Q: What surface does the binder cover on this target, a Maf family protein from Pseudomonadota?

Target: MSKEKLVLASKSAARRAMLENAGVAFEVRVAGVDEDAIKARSRDLDAAALAVRLAEAKALAVSRDDEAAWVLGSDQTLAFDGGLISKAKTLEAARGRLKSMRGKTHHLHSGAALAVKGQVVWSGVDTVQMRMRDFSEAFL

Starting design, a 69-residue minibinder: MEYEAIAKRASYEDGSTGLFIIAYDSDTDVVILYWPGDGPYRMFRPGDKEYDDYKKRALSDDDDDDYII

Modelled complex:
């Protein structure tokens, strides 16, 4: 057996910090994944299931090219008012989104997947409930 | 558990400006930074660089703070 290696298939600063704080040796390698295409084909998935699907796709994209690696994929989605919230492309769109979320609850879903030899061997999702504070009039 | 979140303004290193959300959970002492939408997020724990500053900002009222990310 060659030395096991762990590859993080994500540029996520949060995932890097978790592995670093745990003292786990790893390298970062990111493969191209068309996330917009996955989201378009997955409109019947809720936001939590989509986070897992995206994490799996990222892990698989790297794992297929490196049979010796344990590949950790991750992604997250934001859910509000029963729907997936995509990244706002303008400051005005971001402002409008924050207005609608003011004083209400939203959810952040963090998906993770572990792949070996081109197969997902574990996946999961952790969901955090967020209460947006009723921020000041100056911000509206 | 439930994080309490607040919106903040940011100046990014590429010169752009934007809005982000900073959230804090008193049970875990974890601070999370994320965008209002899908995208990357950052997680900070006691002892991490900049944690005290992020926690202070998460607990503050919504001000017109500029924040470099």
């Amino acid at each position: 057996m060659s030395k096991e290696k762990l590859v993080l298939a994500s540029k996520s600063a949060a995932r890097r910090a978790m592995l670093e704080n745990a003292g786990v040796a790893f390298e970062v390698r990111v493969a191209g994944v068309d996330e917009d295409a996955i989201k378009a084909r997955s409109r019947d998935l809720d936001a939590a299931a989509l986070a897992v699907r995206l994490a799996e796709a990222k892990a698989l994209a790297v794992s297929r090219d490196d049979e010796a690696a344990w590949v950790l994929g991750s992604d997250q989605t934001l859910a509000f008012d029963g729907g997936l919230i995509s990244k706002a492309k303008t400051l005005e769109a971001a402002r409008g989104r924050l207005k609608s979320m003011r004083g209400k609850t939203h959810h952040l879903h963090s998906g993770a997947a572990l792949a070996v030899k081109g197969q997902v061997v574990w996946s999961g999702v952790d969901t955090v409930q967020m209460r947006m504070r009723d921020f000041s009039e100056a911000f509206l | 558990m439930e994080y309490e979140a607040i919106a903040k303004r940011a100046s990014y290193e590429d010169g752009s400006t934007g809005l982000f959300i900073i959230a804090y959970d008193s049970d875990t002492d974890v601070v999370i930074l994320y965008w209002p939408g899908d995208g990357p997020y950052r997680m900070f724990r006691p002892g991490d660089k900049e944690y005290d500053d992020y926690k202070k900002r998460a607990l503050s009222d919504d001000d017109d703070d500029d924040y470099i990310i």

A: It pairs with the edge of a target strand, Gln129 to Arg131, and covers a neighboring hydrophobic patch that includes target Leu98 and Met132. All structures and binding effects here are computed estimates, untested by experiment.

Q: Does Ala5Tyr/Tyr41Ile make this binder stickier?

A: No, it is predicted to be less sticky. Binder Ala5 normally makes backbone hydrogen bonds with target Arg131 and Arg133 and rests against Met132, while binder Tyr41 contacts target Ala14 and Gln76. The variant has no reliable placement; tyrosine may crowd the paired strands.

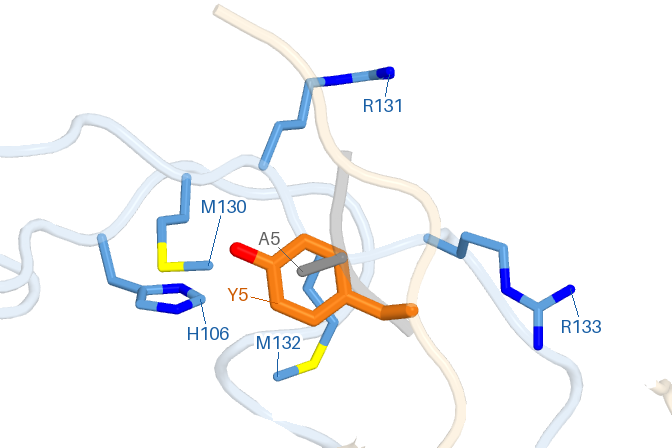
Ala5Tyr near target Arg131, Met132 and Arg133, with the old side chain gray, the new one orange and target residues blue. Dashes in these pictures mark polar contacts in a single prediction; the text follows the consensus of the predictions, so the two can differ.

Q: Does Glu4Tyr/Tyr34Trp bind less or more avidly than the running best?

A: Less avidly, by prediction, with no dependable arrangement. Binder Glu4 lies against target Arg133, and binder Tyr34 fits against target Leu78 and Met130 while hydrogen bonding to His106. Tryptophan is bulkier and lacks the hydroxyl, though either substitution could be responsible.

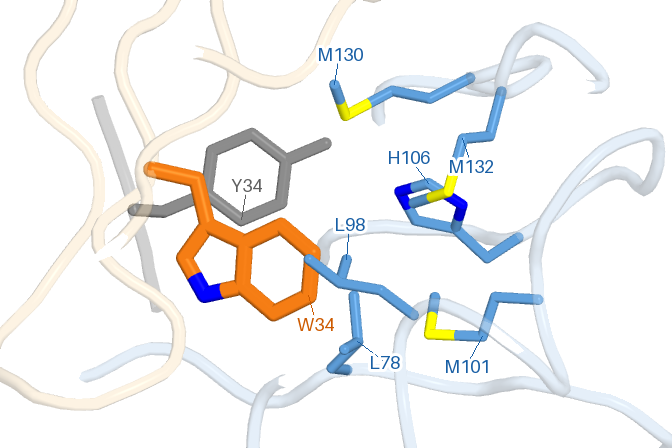
Tyr34Trp near target Leu78, His106 and Met130.

Q: Does Arg9Ile/Gly37Met/Asp48Thr/Ser60Asp lose or gain affinity?

A: It loses predicted affinity, and its position becomes uncertain. Binder Ser60 has a backbone hydrogen bond to target Arg133, but the other replaced residues make little or no contact, so the contacts leave the loss unexplained.

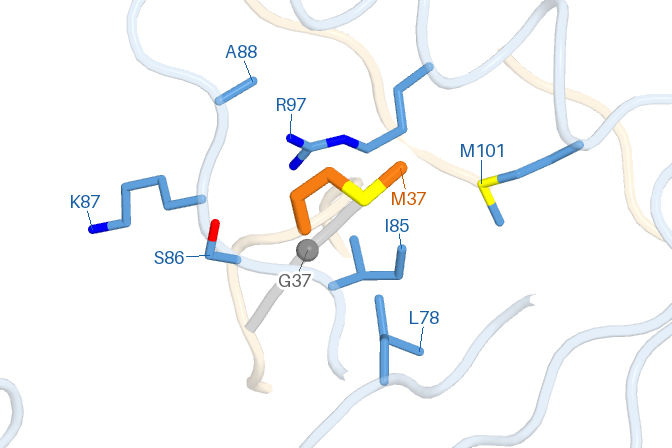
Gly37Met near target Ile85, Lys87 and Arg97.

Q: Assume Glu2Lys/Tyr34Ala/Arg45Ile/Leu59Phe is introduced. Is binding predicted to drop?

A: Yes, it is predicted to drop, leaving no trustworthy complex. Alanine removes the ring and hydroxyl that binder Tyr34 offers the target. Binder Glu2 hydrogen bonds to target Gln129, and lysine there would put positive charge near Arg131. Either could contribute.

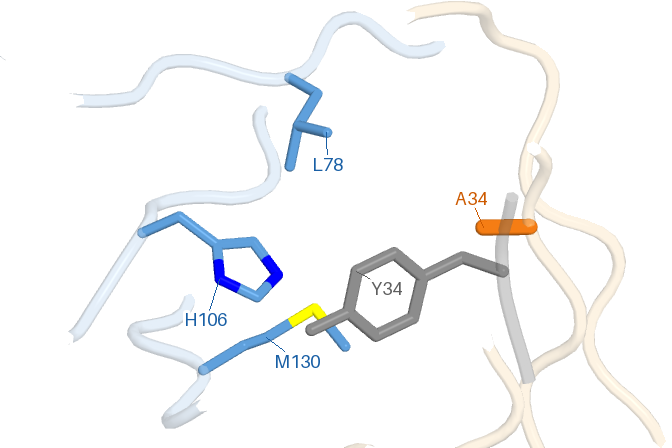
Tyr34Ala near target Leu78, His106 and Met130.

Q: Is Ile6His/Arg9Glu/Leu19Arg/Tyr41Leu stickier?

A: No, less sticky in the predictions, and it cannot be placed with assurance. Binder Leu19 sits among target Leu91, Ala94, Arg95 and Leu98. Arginine plausibly clashes with that greasy, positively bordered patch, but its effect is not isolated.

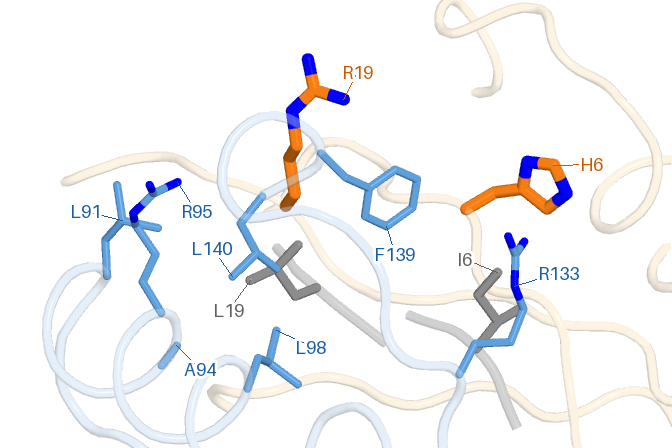
Leu19Arg and Ile6His near target Leu91, Arg95, Leu98 and Arg133.

Q: How avidly does Arg9Lys/Tyr41Gln bind beside the running best?

A: About equally avidly, as modeled. Binder Lys9 leans on target Phe139, which arginine only grazes, and binder Gln41 trades target Ala14 and Gln76 for Leu108. The ring at position 41 seems dispensable. The starting design remains the running best.

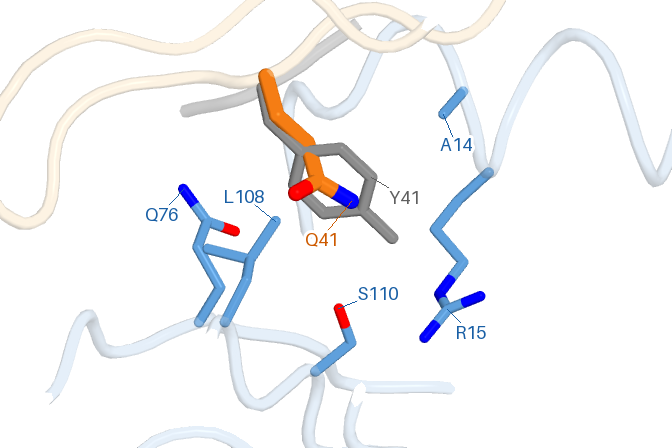
Tyr41Gln near target Ala14, Gln76 and Leu108.

Q: Does affinity rise or fall with Ala7Ile/Ala23Lys/Tyr41Val/Arg42Met?

A: Predicted affinity falls sharply, and no clear binding mode emerges. Binder Ala7 nestles against target Leu98 and Phe135, and binder Ala23 against target Met130. Added bulk or buried charge may disrupt these hydrophobic contacts, although the other substitutions could also matter.

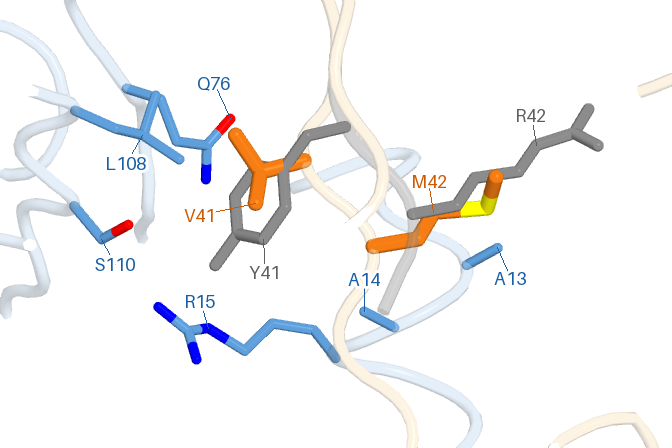
Tyr41Val and Arg42Met near target Ala13, Ala14 and Gln76.

Q: Suppose Glu4Leu/Tyr34Ile is made. Is binding predicted to drop?

A: Yes, a drop is predicted, with the docking unresolved. Isoleucine keeps binder position 34 hydrophobic but cannot hydrogen bond to target His106, and Leu4 removes a negative charge beside target Arg133. Hydrophobicity alone seems insufficient for this pair of positions.

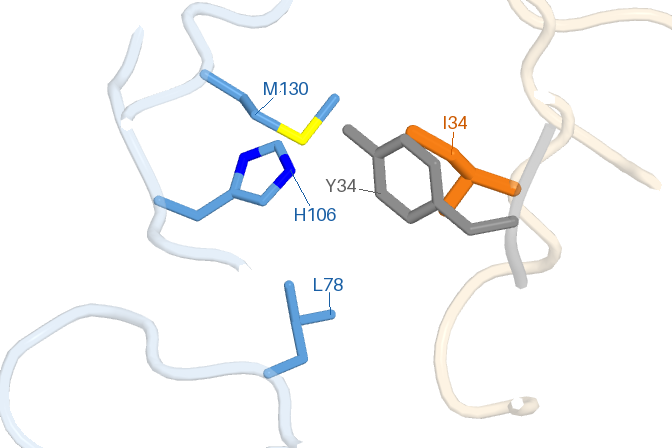
Tyr34Ile near target Leu78, His106 and Met130.

Q: Does Tyr3Phe/Leu19Tyr make the binder stickier?

A: Yes, it is predicted to be stickier and becomes the running best. Binder Phe3 preserves the strand pairing and contacts with target Val128 and Met130. Binder Tyr19 keeps target Leu91, Arg95 and Leu98, loses Ala94, and reaches Leu140, hydrogen bonding to its backbone. That reach may explain the gain, despite binder Pro36 leaving target Leu98 and binder Asp38 losing a salt bridge.

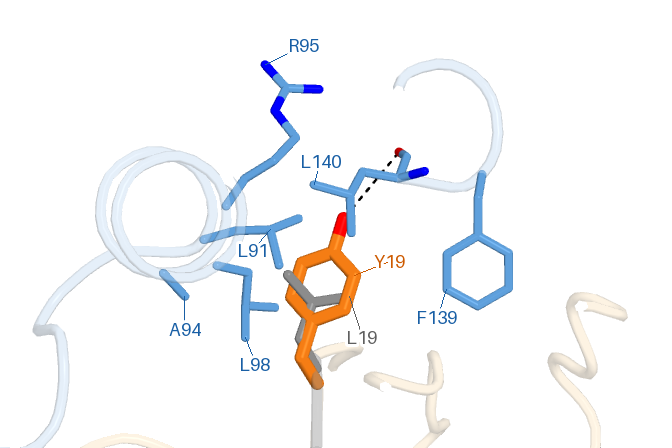
Leu19Tyr near target Leu91, Arg95, Leu98 and Leu140.

Q: Does adding Gly39Pro/Asp63Pro give less or more avid binding?

A: More avid binding is predicted, so both carry forward. Binder Pro63 rests on target Ala138 and Phe139, where aspartate only brushes Phe139. Neither residue at binder position 39 holds a lasting contact, though proline may stiffen that loop. Binder Ala7 also gains target Phe135, and Tyr19 regains target Ala94.

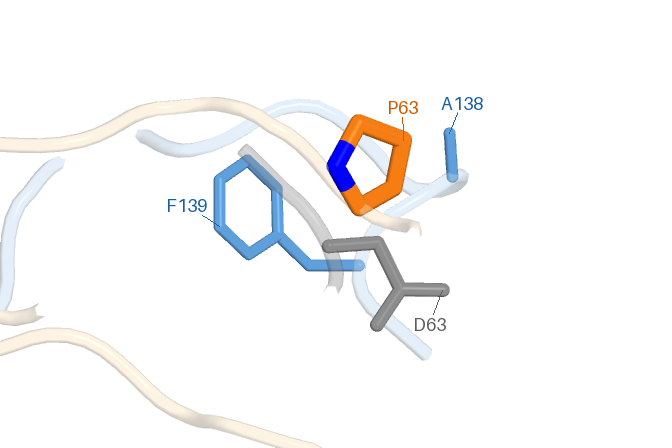
Asp63Pro near target Ala138 and Phe139.

Q: Does Glu2Thr/Glu4Asp/Pro40Glu/Tyr41Asn lose or gain affinity?

A: It gains predicted affinity and is the new running best. Binder Thr2 keeps the hydrogen bond to target Gln129, and Asp4 forms a salt bridge with target Arg133, which glutamate now only skims. Unlike the disengaged proline, binder Glu40 contacts target Lys11 and hydrogen bonds to Ser12's backbone and to Gln76. Binder Asn41 exchanges tyrosine's packing for hydrogen bonds to target Gln76. These polar pairings may share the credit.

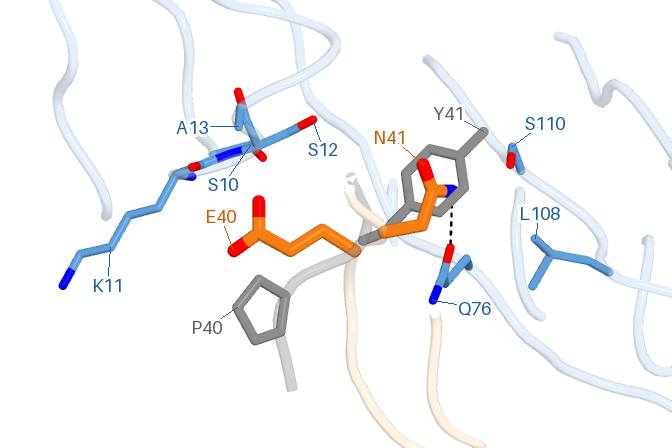
Tyr41Asn and Pro40Glu near target Lys11, Ser12 and Gln76.

Q: Assume Ala5Glu/Ile32Tyr/Asn41Ser/Ser60Leu comes next. Is binding predicted to drop?

A: Yes, steeply, and the model finds no convincing fit. Glutamate puts bulk and charge where binder Ala5 meets target Met132, and serine may be too short to match binder Asn41's bonding to target Gln76. Neither explanation is tested alone.

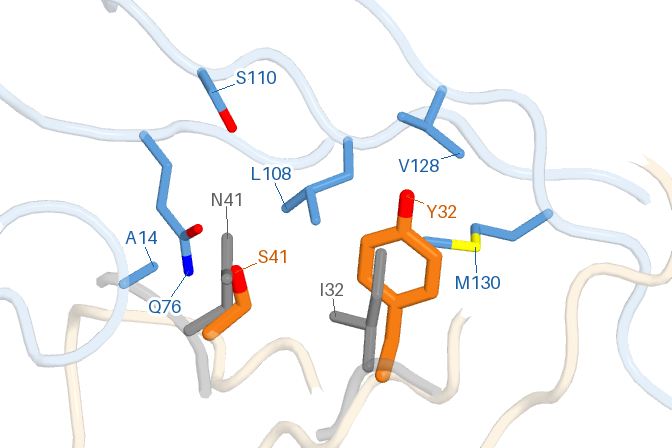
Asn41Ser and Ile32Tyr, with the variant laid onto the earlier design's pose, near target Gln76, Leu108 and Met130.

Q: Does Gly18Ala/Pro36Glu increase stickiness?

A: No, predicted stickiness decreases. Binder Ala18, like glycine, hardly reaches target Leu91. Binder Glu36 gains a salt bridge with target Arg97 but gives up proline's contact with Leu78. Binder Arg9 also loses target Ala138 and Phe139, and Tyr34 loses target Leu108. The new charge pair apparently cannot compensate.

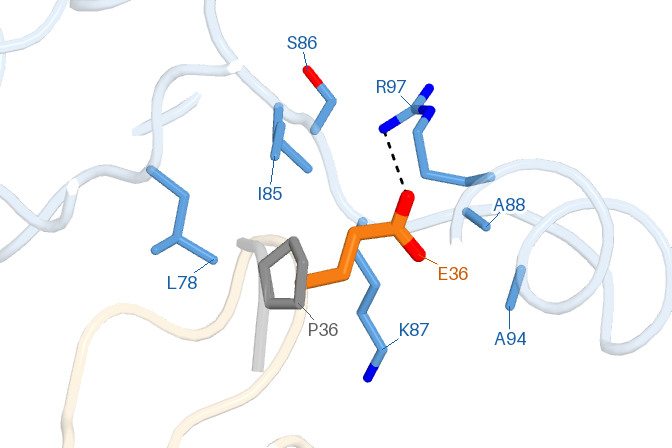
Pro36Glu near target Leu78, Ile85 and Arg97.

Q: Is Ala5Leu/Ile6Leu/Leu59Met/Asp61Asn less or more avid than the running best?

A: Far less avid in the model, with no settled orientation. Binder Ile6 lies against target Arg133, Phe135 and Phe139, and asparagine removes the charge behind binder Asp61's salt bridge to target Arg133. Ala5 is enlarged again, consistent with limited room there, though always alongside other substitutions.

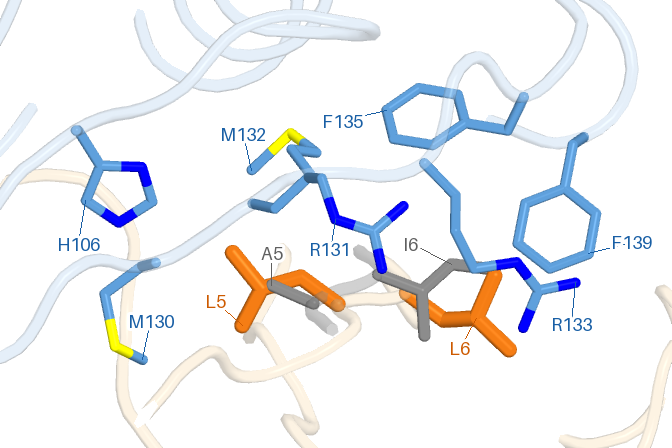
Ala5Leu and Ile6Leu near target Met132, Arg133 and Phe139.

Q: Is affinity lost or gained with Ile32Phe/Pro36Glu?

A: A loss is predicted. Binder Phe32 engages target Leu108, Val128 and Met130 more fully than isoleucine, but Glu36 again gives up target Leu78, and binder Trp35 loses target Lys87 and Ala94. Both Glu36 variants fare worse, suggesting that proline helps shape this loop.

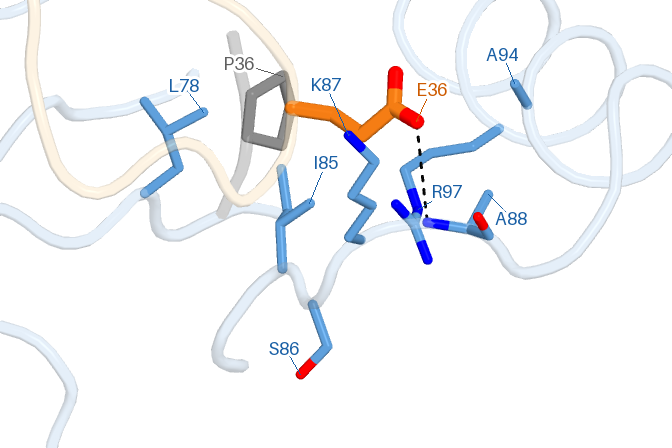
Pro36Glu near target Leu78, Ile85 and Ala88.

Q: With Ile32Phe/Tyr34Asn, is binding predicted to drop?

A: Yes, it is predicted to drop greatly. Binder Phe32 contacts target Leu108 and Met130, but Asn34 only grazes the surface, losing tyrosine's packing and its hydrogen bond to target His106. Since the other Phe32 variant suffers less, losing Tyr34 is the likelier cause.

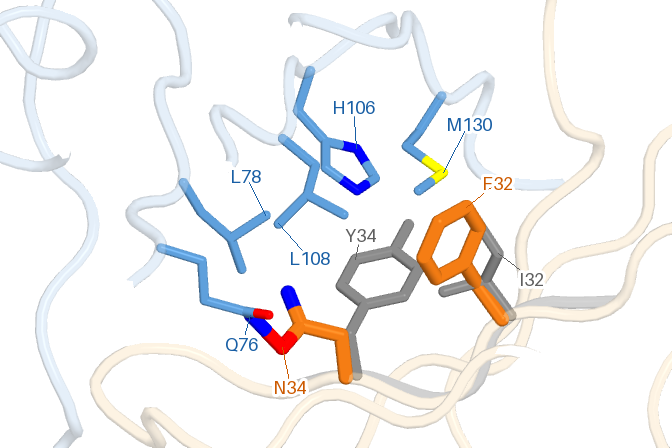
Tyr34Asn and Ile32Phe near target Leu78, His106, Leu108 and Met130.

Q: Which design is best overall?

A: The one carrying Glu2Thr/Tyr3Phe/Glu4Asp/Leu19Tyr/Gly39Pro/Pro40Glu/Tyr41Asn/Asp63Pro. It is predicted to bind far better than the start, with a confidently modeled interface.

Final design: MTFDAIAKRASYEDGSTGYFIIAYDSDTDVVILYWPGDPENRMFRPGDKEYDDYKKRALSDDPDDDYII

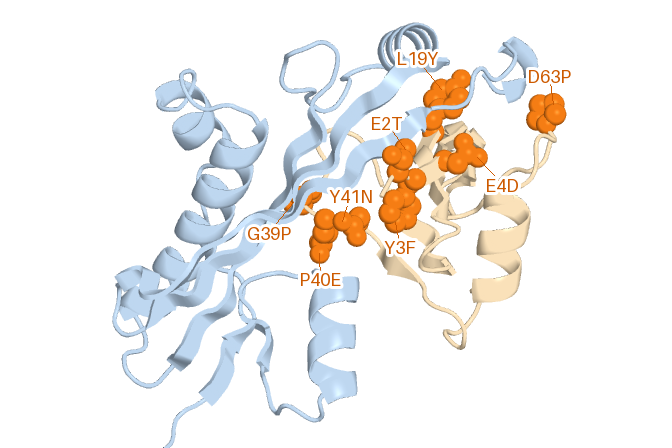
The whole final complex, target pale blue and binder pale orange, with side chains that differ from the start as orange spheres.

Q: What does this target want from a binder?

A: The predictions favor a strand paired with target Gln129 to Arg133, carrying an aromatic residue at binder position 3 and small alanines at 5 and 7. They favor tyrosine at 19 and isoleucine at 21 against target Leu98, and tyrosine at 34 to combine packing with a hydrogen bond to target His106.

Around that core, they favor binder Asp4 and Asp61 beside target Arg133, polar Glu40 and Asn41 near target Ser12 and Gln76, and prolines at 36 and 63 against hydrophobic surface.

They argue against replacing binder Tyr34 or Pro36, enlarging Ala5, or putting positive charge at 19 or 23. Because every variant combines substitutions, these preferences remain inferences.